How does a binder grip a site where small, largely nonpolar residues lie among charged side chains and exposed loop backbone? That is the problem posed by this surface of a bacterial enoyl-CoA hydratase. All structures here are computed, and every effect on binding is a judgment from a predicted interface, not a measurement.

The target: MTIPTYSTLHIEHDQGVATVSINNPPVNVLDVALMSDIRAFLTQVRDDPQTRVIVFQSADPEFFIAHVDMTLIDEPNAFDQFAKDLPNGLNPFQALGEMIQAQPQVTIVKLEGLARGGGAEFVAAVDMAFAAIGRAGLAQCEALMGIIPGGGGTQYLSQRMTRGRALEVILGVELIDALLAERYGWVNRALPANELDAFVHRIATNIAALPEGVIAAAKKAIPPADLSEDFLREHKAWAGLFAHPAAEKLIRGGLQAGAQTKVGEQDLEQLLRDLSAS

The starting minibinder, 91 residues long: DDLEEIFDELDDDDDIDDFLDDLLDEKDEKRVNRFIRVLEYKIFYEGDEDEKIKKKALRTLKKLKKKLKKYPKLAKKFETLIDNILYVGEQ

The two are predicted to dock like this:
């Protein structure tokens, strides 16, 4: 058995479960390195019959995935490599979500910290997610940078909650705690932080022990939505806003004010709102 | 160098071809990227309310794609981005 080495992931295999710990300091931004490692892992494990469940977690106690790397504003086409084999019209972040949803394994997020933007889209793209009360937080922060979610978030939220709640998340832009995230349908369950490890371990190992063929049959009977036309609509809206000079100014201002640092990411929403006040 | 202003002043196919030839002969990847962003802005932001601007920007991008065939390094770097913009913009 080949044991791959990833710069941003630590992977442990046990009893049909692959536990993937994200470690991309300081705040686990979704940069080229992290996306490359996630995609490489998903490709490698896809045809491994010994891996039946994937649990994503974070090595960082405060951050799951902070958001997409904002310094990409300076990187022409850095992510284009991740969309080469997909139909025209998907951007690399939508394509990551499609790859996650197409996995034969059951995918689980154990959410013990903050996930924003593309990080929150990752949480929505897996089959199920469980969040720690008092530690987990979710937001779609893009509106404060003059854009909207571009990696599937407008569609994932619309599928999981009422239109009014999706608009509240996307336009109201607040960090939502585990209990509200559960109430809105963004995650499966909010659990006490001291009970989350045992619960996720139990559900993952129970799923991994199911008879041959059961996981595939269930996922085929409950397929992901076909979002092809919806993703085109999202991308058009996102692309127009992202190309507007206001977005570049706000993204650069956010970085200058402390985005992607541990301190700045504690209350990123306020950090970004303060840019508009000045 | 205000590439948006330059784009606005291009009147016909000869002007567009001349500009694109100059842009590509410089082989400045950052400047090519900035111009593609101007076209993206014209297609998706201004073009949502002005069909003439959208059509001009789409035509310019199509010409850029064709001319890039003569510049393999630039084509490899930008062809996926350009194809995606054209596909979505023509929907």
């Amino acid at each position: 058995m080949t044991i791959p080495t990833y710069s941003t992931l630590h992977i442990e295999h046990d009893q049909g479960v692959a536990t993937v710990s994200i470690n991309n300091p300081p705040v686990n931004v979704l940069d080229v390195a992290l996306m490359s490692d996630i995609r490489a892992f998903l490709t490698q494990v896809r045809d491994d019959p010994q891996t039946r469940v994937i649990v994503f977690q974070s090595a960082d106690p405060e951050f799951f995935i902070a958001h997409v790397d904002m310094t990409l504003i300076d990187e022409p086409n850095a992510f284009d490599q991740f969309a080469k084999d997909l139909p025209n019209g998907l951007n690399p972040f939508q394509a990551l979500g499609e790859m996650i949803q197409a996995q034969p394994q059951v995918t689980i997020v154990k959410l013990e910290g903050l996930a924003r933007g593309g990080g929150a889209e990752f949480v929505a793209a897996v089959d199920m997610a469980f969040a720690a009360i008092g530690r987990a937080g979710l937001a779609q922060c893009e509106a404060l940078m003059g854009i909207i979610p571009g990696g599937g978030g407008t569609q994932y939220l619309s599928q999981r909650m009422t239109r009014g709640r999706a608009l509240e998340v996307i336009l109201g832009v607040e960090l939502i705690d585990a209990l509200l995230a559960e109430r809105y349908g963004w995650v499966n369950r909010a659990l006490p932080a001291n009970e989350l490890d045992a619960f996720v371990h139990r559900i993952a190992t129970n799923i991994a022990a199911l008879p041959e063929g059961v996981i595939a049959a269930a996922k085929k009977a409950i397929p992901p939505a076909d979002l092809s036309e919806d993703f085109l609509r999202e991308h058009k809206a996102w692309a127009g806003l992202f190309a507007h000079p206001a977005a570049e100014k706000l993204i650069r201002g956010g970085l200058q004010a402390g985005a992607q640092t541990k301190v700045g990411e504690q209350d990123l929403e306020q950090l970004l709102r303060d840019l508009s006040a000045s | 160098d205000d590439l948006e202003e330059i784009f606005d002043e291009l009147d016909d196919d000869d002007d567009i071809d001349d500009f694109l030839d100059d842009l590509l002969d410089e082989k400045d990847e950052k400047r090519v990227n900035r111009f593609i962003r101007v076209l993206e802005y014209k297609i998706f932001y201004e073009g949502d309310e002005d069909e003439k601007i959208k059509k001009k920007a789409l035509r310019t991008l199509k010409k850029l794609k064709k001319k890039l065939k003569k510049y393999p390094k630039l084509a490899k770097k930008f062809e996926t981005l350009i194809d995606n913009i054209l596909y979505v913009g023509e929907q």

Swaps are always in the binder, and each variant builds on the best so far, the working design.

The first variant swaps R to K at position 37, E to D at 40, F to L at 78 and L to D at 81. R37 hydrogen-bonds to the backbone of target I73, E40 meets target A239 and A243, F78 meets target N77, and L81 grazes target N77 and D80. Is this a better binder? No, it is predicted to bind worse. It finds no reliable placement, so contacts cannot single out a cause.

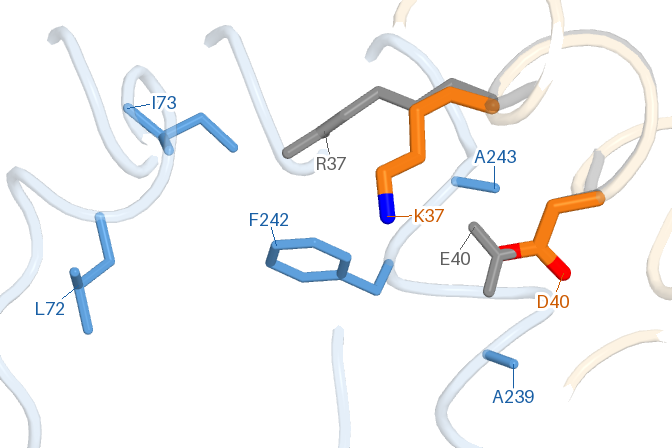
R to K at 37 and E to D at 40, overlaid on the earlier pose near target I73, A239 and A243, with old side chains gray, new ones orange and target residues blue. Each close-up shows one of several predicted models, with close polar atoms joined by dashes; the discussion ignores those that don't recur across predictions.

Assume N to Q at position 33, which touches target P76, and D to Y at 83, which has no steady contact. Is binding predicted to drop? Yes. The modelled placement becomes uncertain, leaving the reason open.

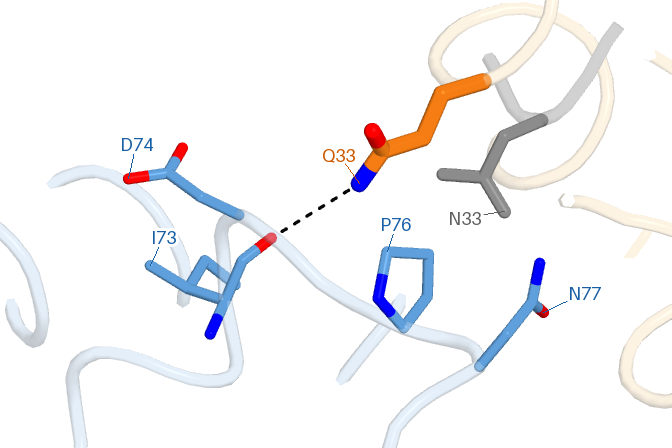
N to Q at 33, near target P76 and N77.

True or false: E to R at position 40, beside target A239 and A243, boosts affinity? False; predicted affinity falls. No dependable arrangement emerges, though arginine may be too long or wrongly charged for this spot.

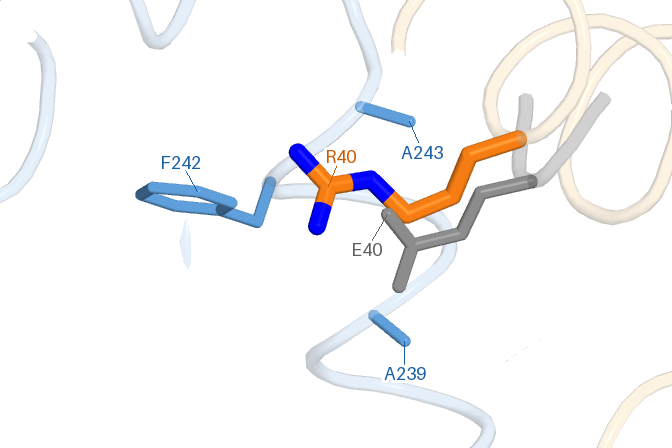
E to R at 40, near target A239, F242 and A243.

Could R to E at position 37 and Y to Q at 41 weaken the interaction? R37 bonds to the backbone of target I73, and Y41 rests against target A243 and H244. Yes, weakening is predicted, and the docking is unsettled. Either the reversed charge or the lost ring could be responsible.

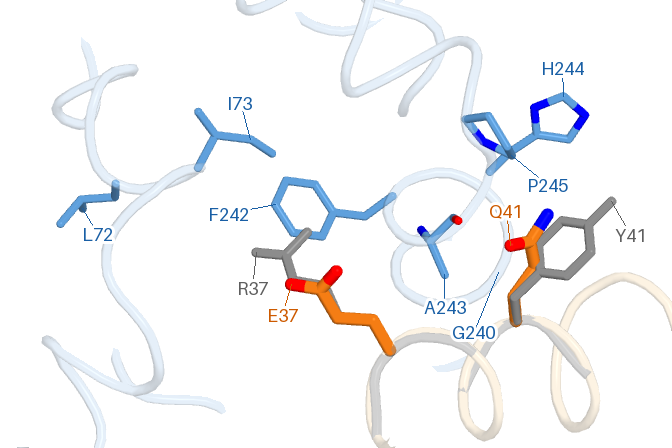
R to E at 37 and Y to Q at 41, overlaid on the earlier pose near target I73, A243 and H244.

Take E to R at position 40, F to P at 78, N to Q at 84 and Q to Y at 91. On the target, the old residues respectively meet A239 and A243, touch N77, contact G89 and H235, and skim L232 and K236. Is this a step backward? Yes, computed binding worsens. There is no trustworthy geometry to explain it, but R40 has already fared poorly alone, and proline tends to disrupt helices.

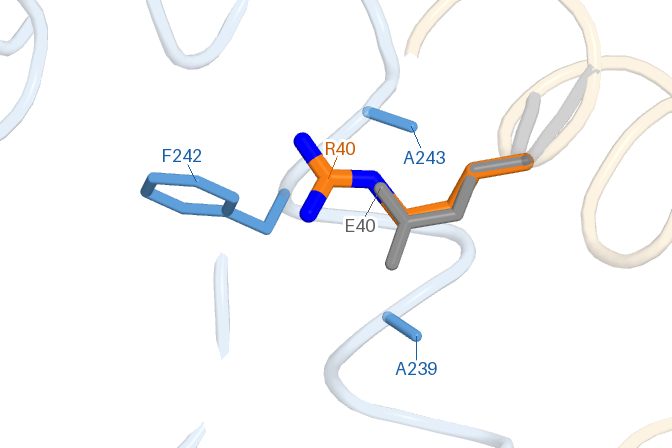
E to R at 40, overlaid on the earlier pose near target A239 and A243.

Binder N84 touches target G89 and hydrogen-bonds to target H235. Does N to L at position 84 make a better binder? Yes, a far better one by prediction, and it becomes the working design. Leucine gives up the hydrogen bond and nestles against target G89, N91 and H235, suggesting that this niche favors nonpolar bulk over an amide.

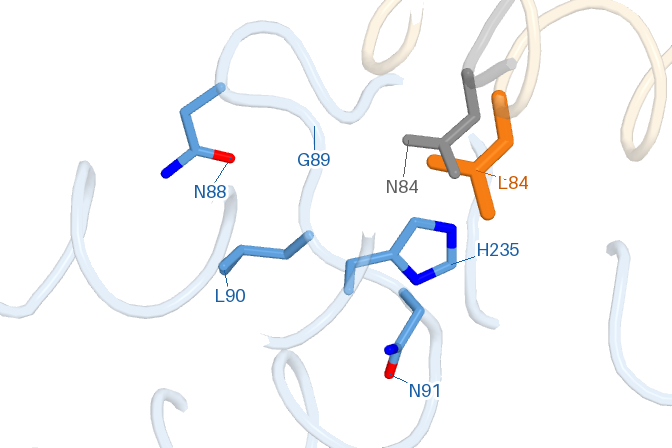
N to L at 84, near target G89, N91 and H235.

Assume N to K at position 33, K to A at both 76 and 77, and V to A at 88. N33 grazes target P76, K76 has no steady partner, K77 meets target N77, and V88 lies against target G89, L232, H235 and K236. Is binding predicted to drop? Yes, sharply, and the placement becomes unreliable. Trimming the valine may leave a gap, but its effect is not isolated.

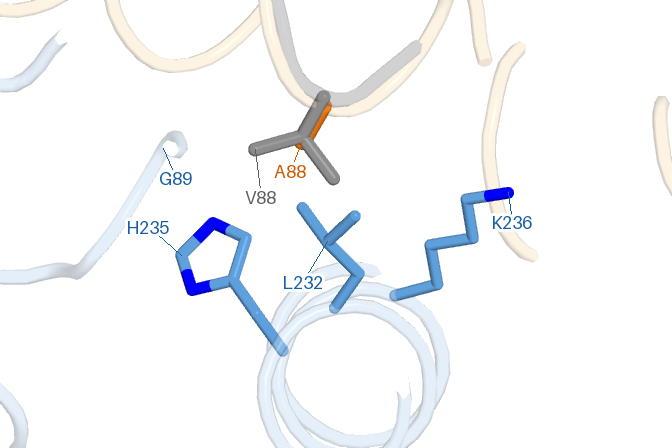
V to A at 88, overlaid on the earlier pose near target G89, L232, H235 and K236.

True or false: E to Q at position 40, against target A239 and A243, plus T to I at 80, against target D80, boosts affinity? True; predicted affinity rises greatly, and both swaps are kept. Q40 adds a hydrogen bond to the backbone of target A239, I80 stays against target D80, and binder R37 gains a salt bridge to target E248. An amide can donate a hydrogen bond where glutamate's carboxylate cannot, and isoleucine suits helices better than threonine, so either swap may contribute.

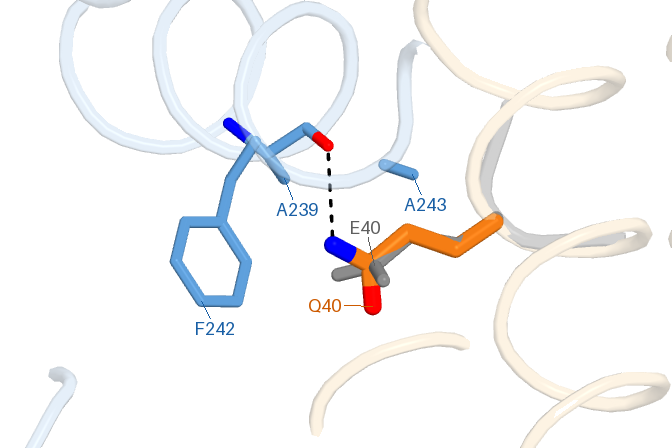
E to Q at 40, near target A239, F242 and A243.

Next come Y to G at position 45, I to T at 80, L to F at 84 and Y to E at 87. Y45 covers target G240, L241 and H244; I80 meets target D80; L84 meets target G89 and N91; and Y87 meets target N88 and G89. Could these weaken the interaction? Yes, the predicted loss is large. G45 only brushes target G240, and binder N33 loses target P76. T80 keeps its partner, F84 adds target L90 and H235, and E87 hydrogen-bonds to target N88 and the G89 backbone. The lost tyrosine surfaces may outweigh those gains.

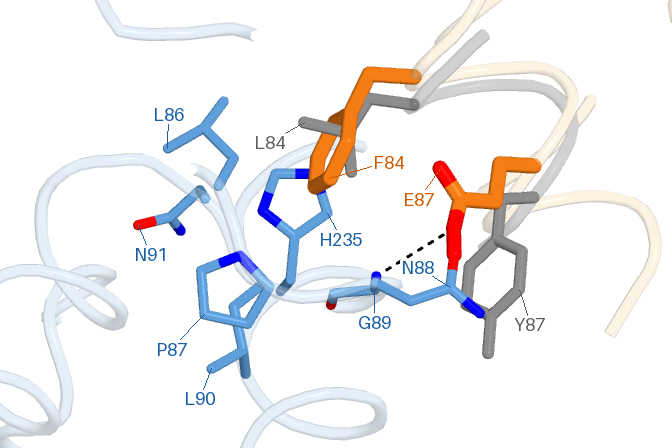
L to F at 84 and Y to E at 87, near target N88, G89, L90 and H235.

Would Y to G at position 45 alone, removing the ring from target G240, L241 and H244, be a step backward? Yes, modelled binding is far worse. Only a faint contact with target G240 remains. The ring probably provides important cover here, and glycine may also loosen the binder's helix.

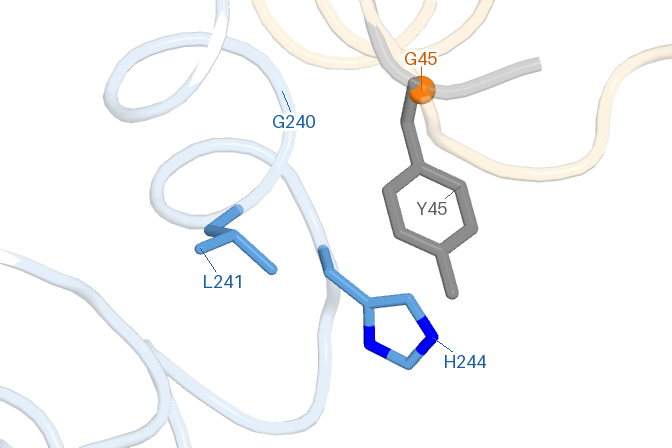
Y to G at 45, near target G240, L241 and H244.

Consider N to L at position 33, E to N at 49, L to S at 81 and L to F at 84. N33 touches target P76, E49 has no steady contact, L81 skims target P76 and D80, and L84 meets target G89 and N91. Is this a better binder? Yes, it is predicted to bind better, and all four swaps join the working design. F84 spreads across target L86, G89, L90, N91 and H235, and S81 makes a backbone hydrogen bond with target D80. L33 keeps target P76, binder F78 loses it, and N49 remains unengaged. The larger ring plausibly fills its niche better, though the credit cannot be divided.

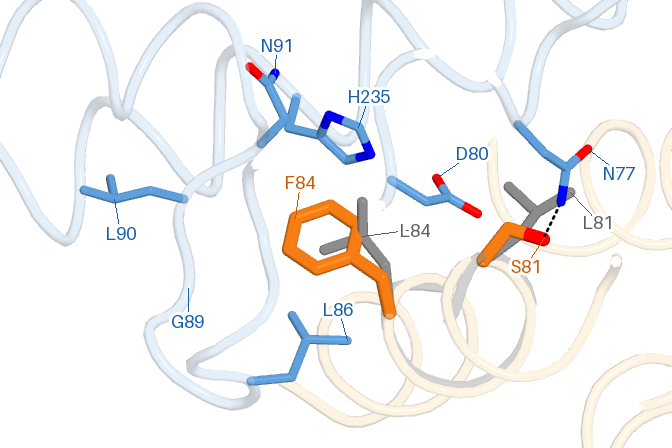
L to F at 84 and L to S at 81, near target D80, L86, L90 and H235.

Assume Y to G at position 45 in this new working design, where the ring still covers target G240, L241 and H244. Is binding predicted to drop? Yes. Glycine hardly reaches target G240, binder R34 loses a salt bridge to target E248, and binder S81 loses its bond to target D80. The tyrosine may therefore help seat the whole interface.

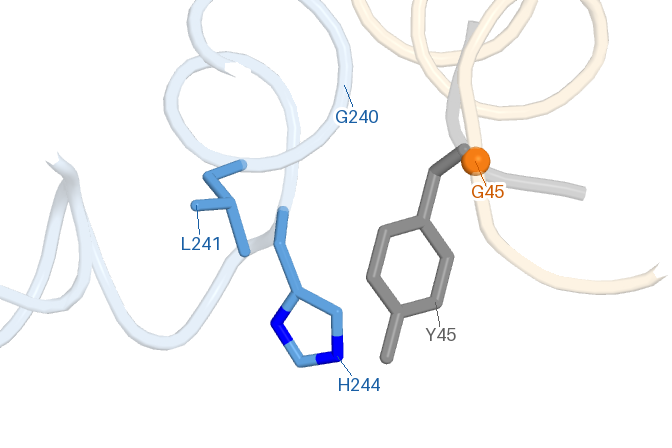
Y to G at 45, with target G240, L241 and H244.

True or false: R to G at position 37, F to Y at 44, F to L at 78 and Y to V at 87 boost affinity? R37 engages target E248 and the F242 backbone, F44 lies on target K236 and A239, F78 has no steady contact, and Y87 meets target P87 and G89. False; predicted affinity falls steeply. No clear binding mode remains, and losing the arginine's polar links is only one possible cause.

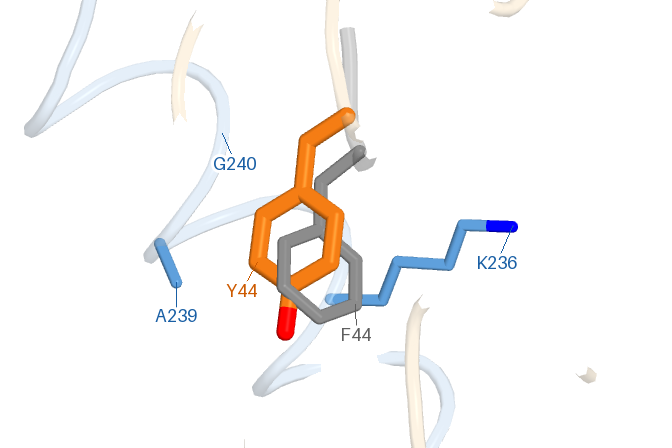
F to Y at 44, near target K236, A239 and G240.

Could K to R at position 62, without a steady partner, and Y to E at 87, against target P87 and G89, weaken the interaction? Yes, it is expected to weaken. R62 stays unengaged and E87 retains only target P87, although binder Q91 gains a backbone hydrogen bond with target K236. A ring probably suits this target loop better than a carboxylate.

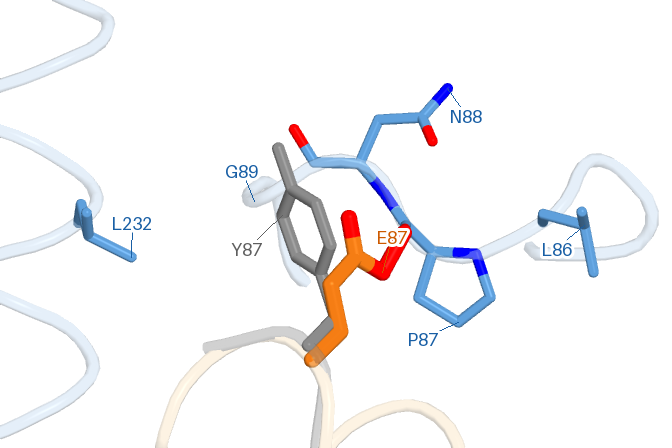
Y to E at 87, near target P87, N88 and G89.

Would D to F at position 11 and K to E at 27, both in loops with no steady target contact, be a step backward? No, the prediction is more like standing still, and neither is kept. The new residues also miss the target, which likely explains it.

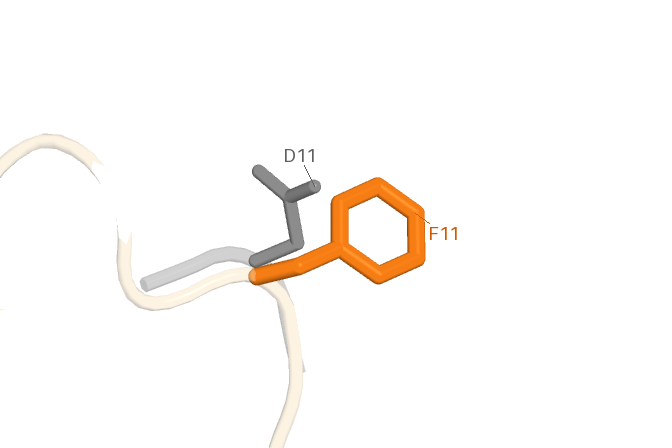
D to F at 11, with no target residue close enough to draw.

Does E to S at position 9, a residue of the first helix with no lasting target contact, make a better binder? No, predicted binding is about equal, and the working design stands. Serine finds no partner either, so the interface presumably feels little change.

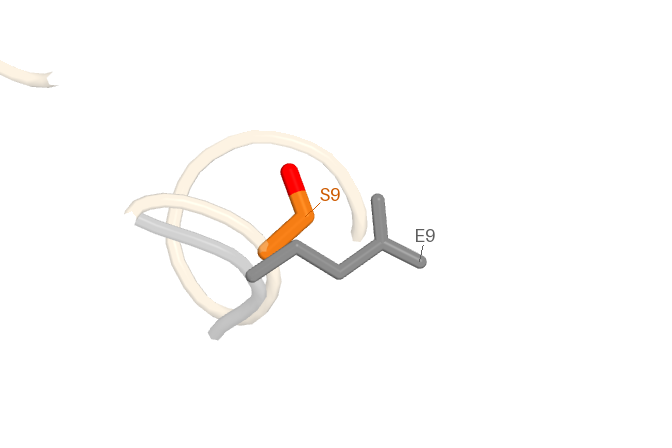
E to S at 9, with no target residue close enough to draw.

The best design carries L33, Q40, N49, I80, S81 and F84. Its interface is confidently modelled, and it is predicted to bind far better than the start.

Its sequence: DDLEEIFDELDDDDDIDDFLDDLLDEKDEKRVLRFIRVLQYKIFYEGDNDEKIKKKALRTLKKLKKKLKKYPKLAKKFEISIDFILYVGEQ

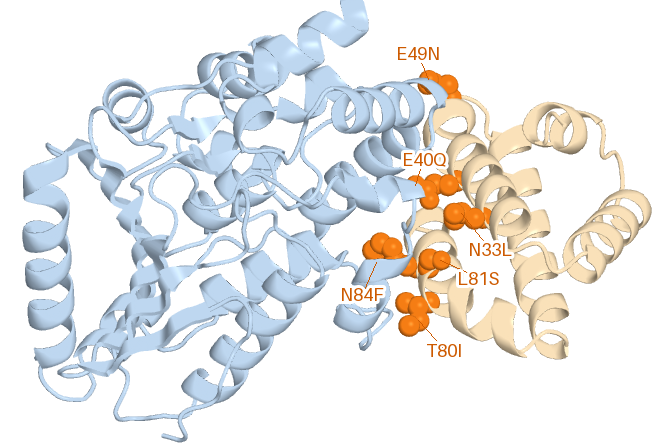
The final complex, with the target pale blue, the binder pale orange and side chains that differ from the start as orange spheres.

For this target, the predictions favor an interface carried by the binder's third and fifth helices. The clearest preferences are a large nonpolar side chain at position 84, beside target G89 and N91, and tyrosine's ring at 45, over target G240, L241 and H244. Combined swaps lend less direct support to a neutral hydrogen-bond donor at 40, arginine at 37 facing target E248, isoleucine at 80, an aromatic ring at 87 and valine at 88. Binder Y41 and F44 add further aromatic cover in the model. The predictions disfavor glycine at 45 and arginine at 40, and probably glutamate at 87, while swaps confined to positions away from the target bring no clear gain.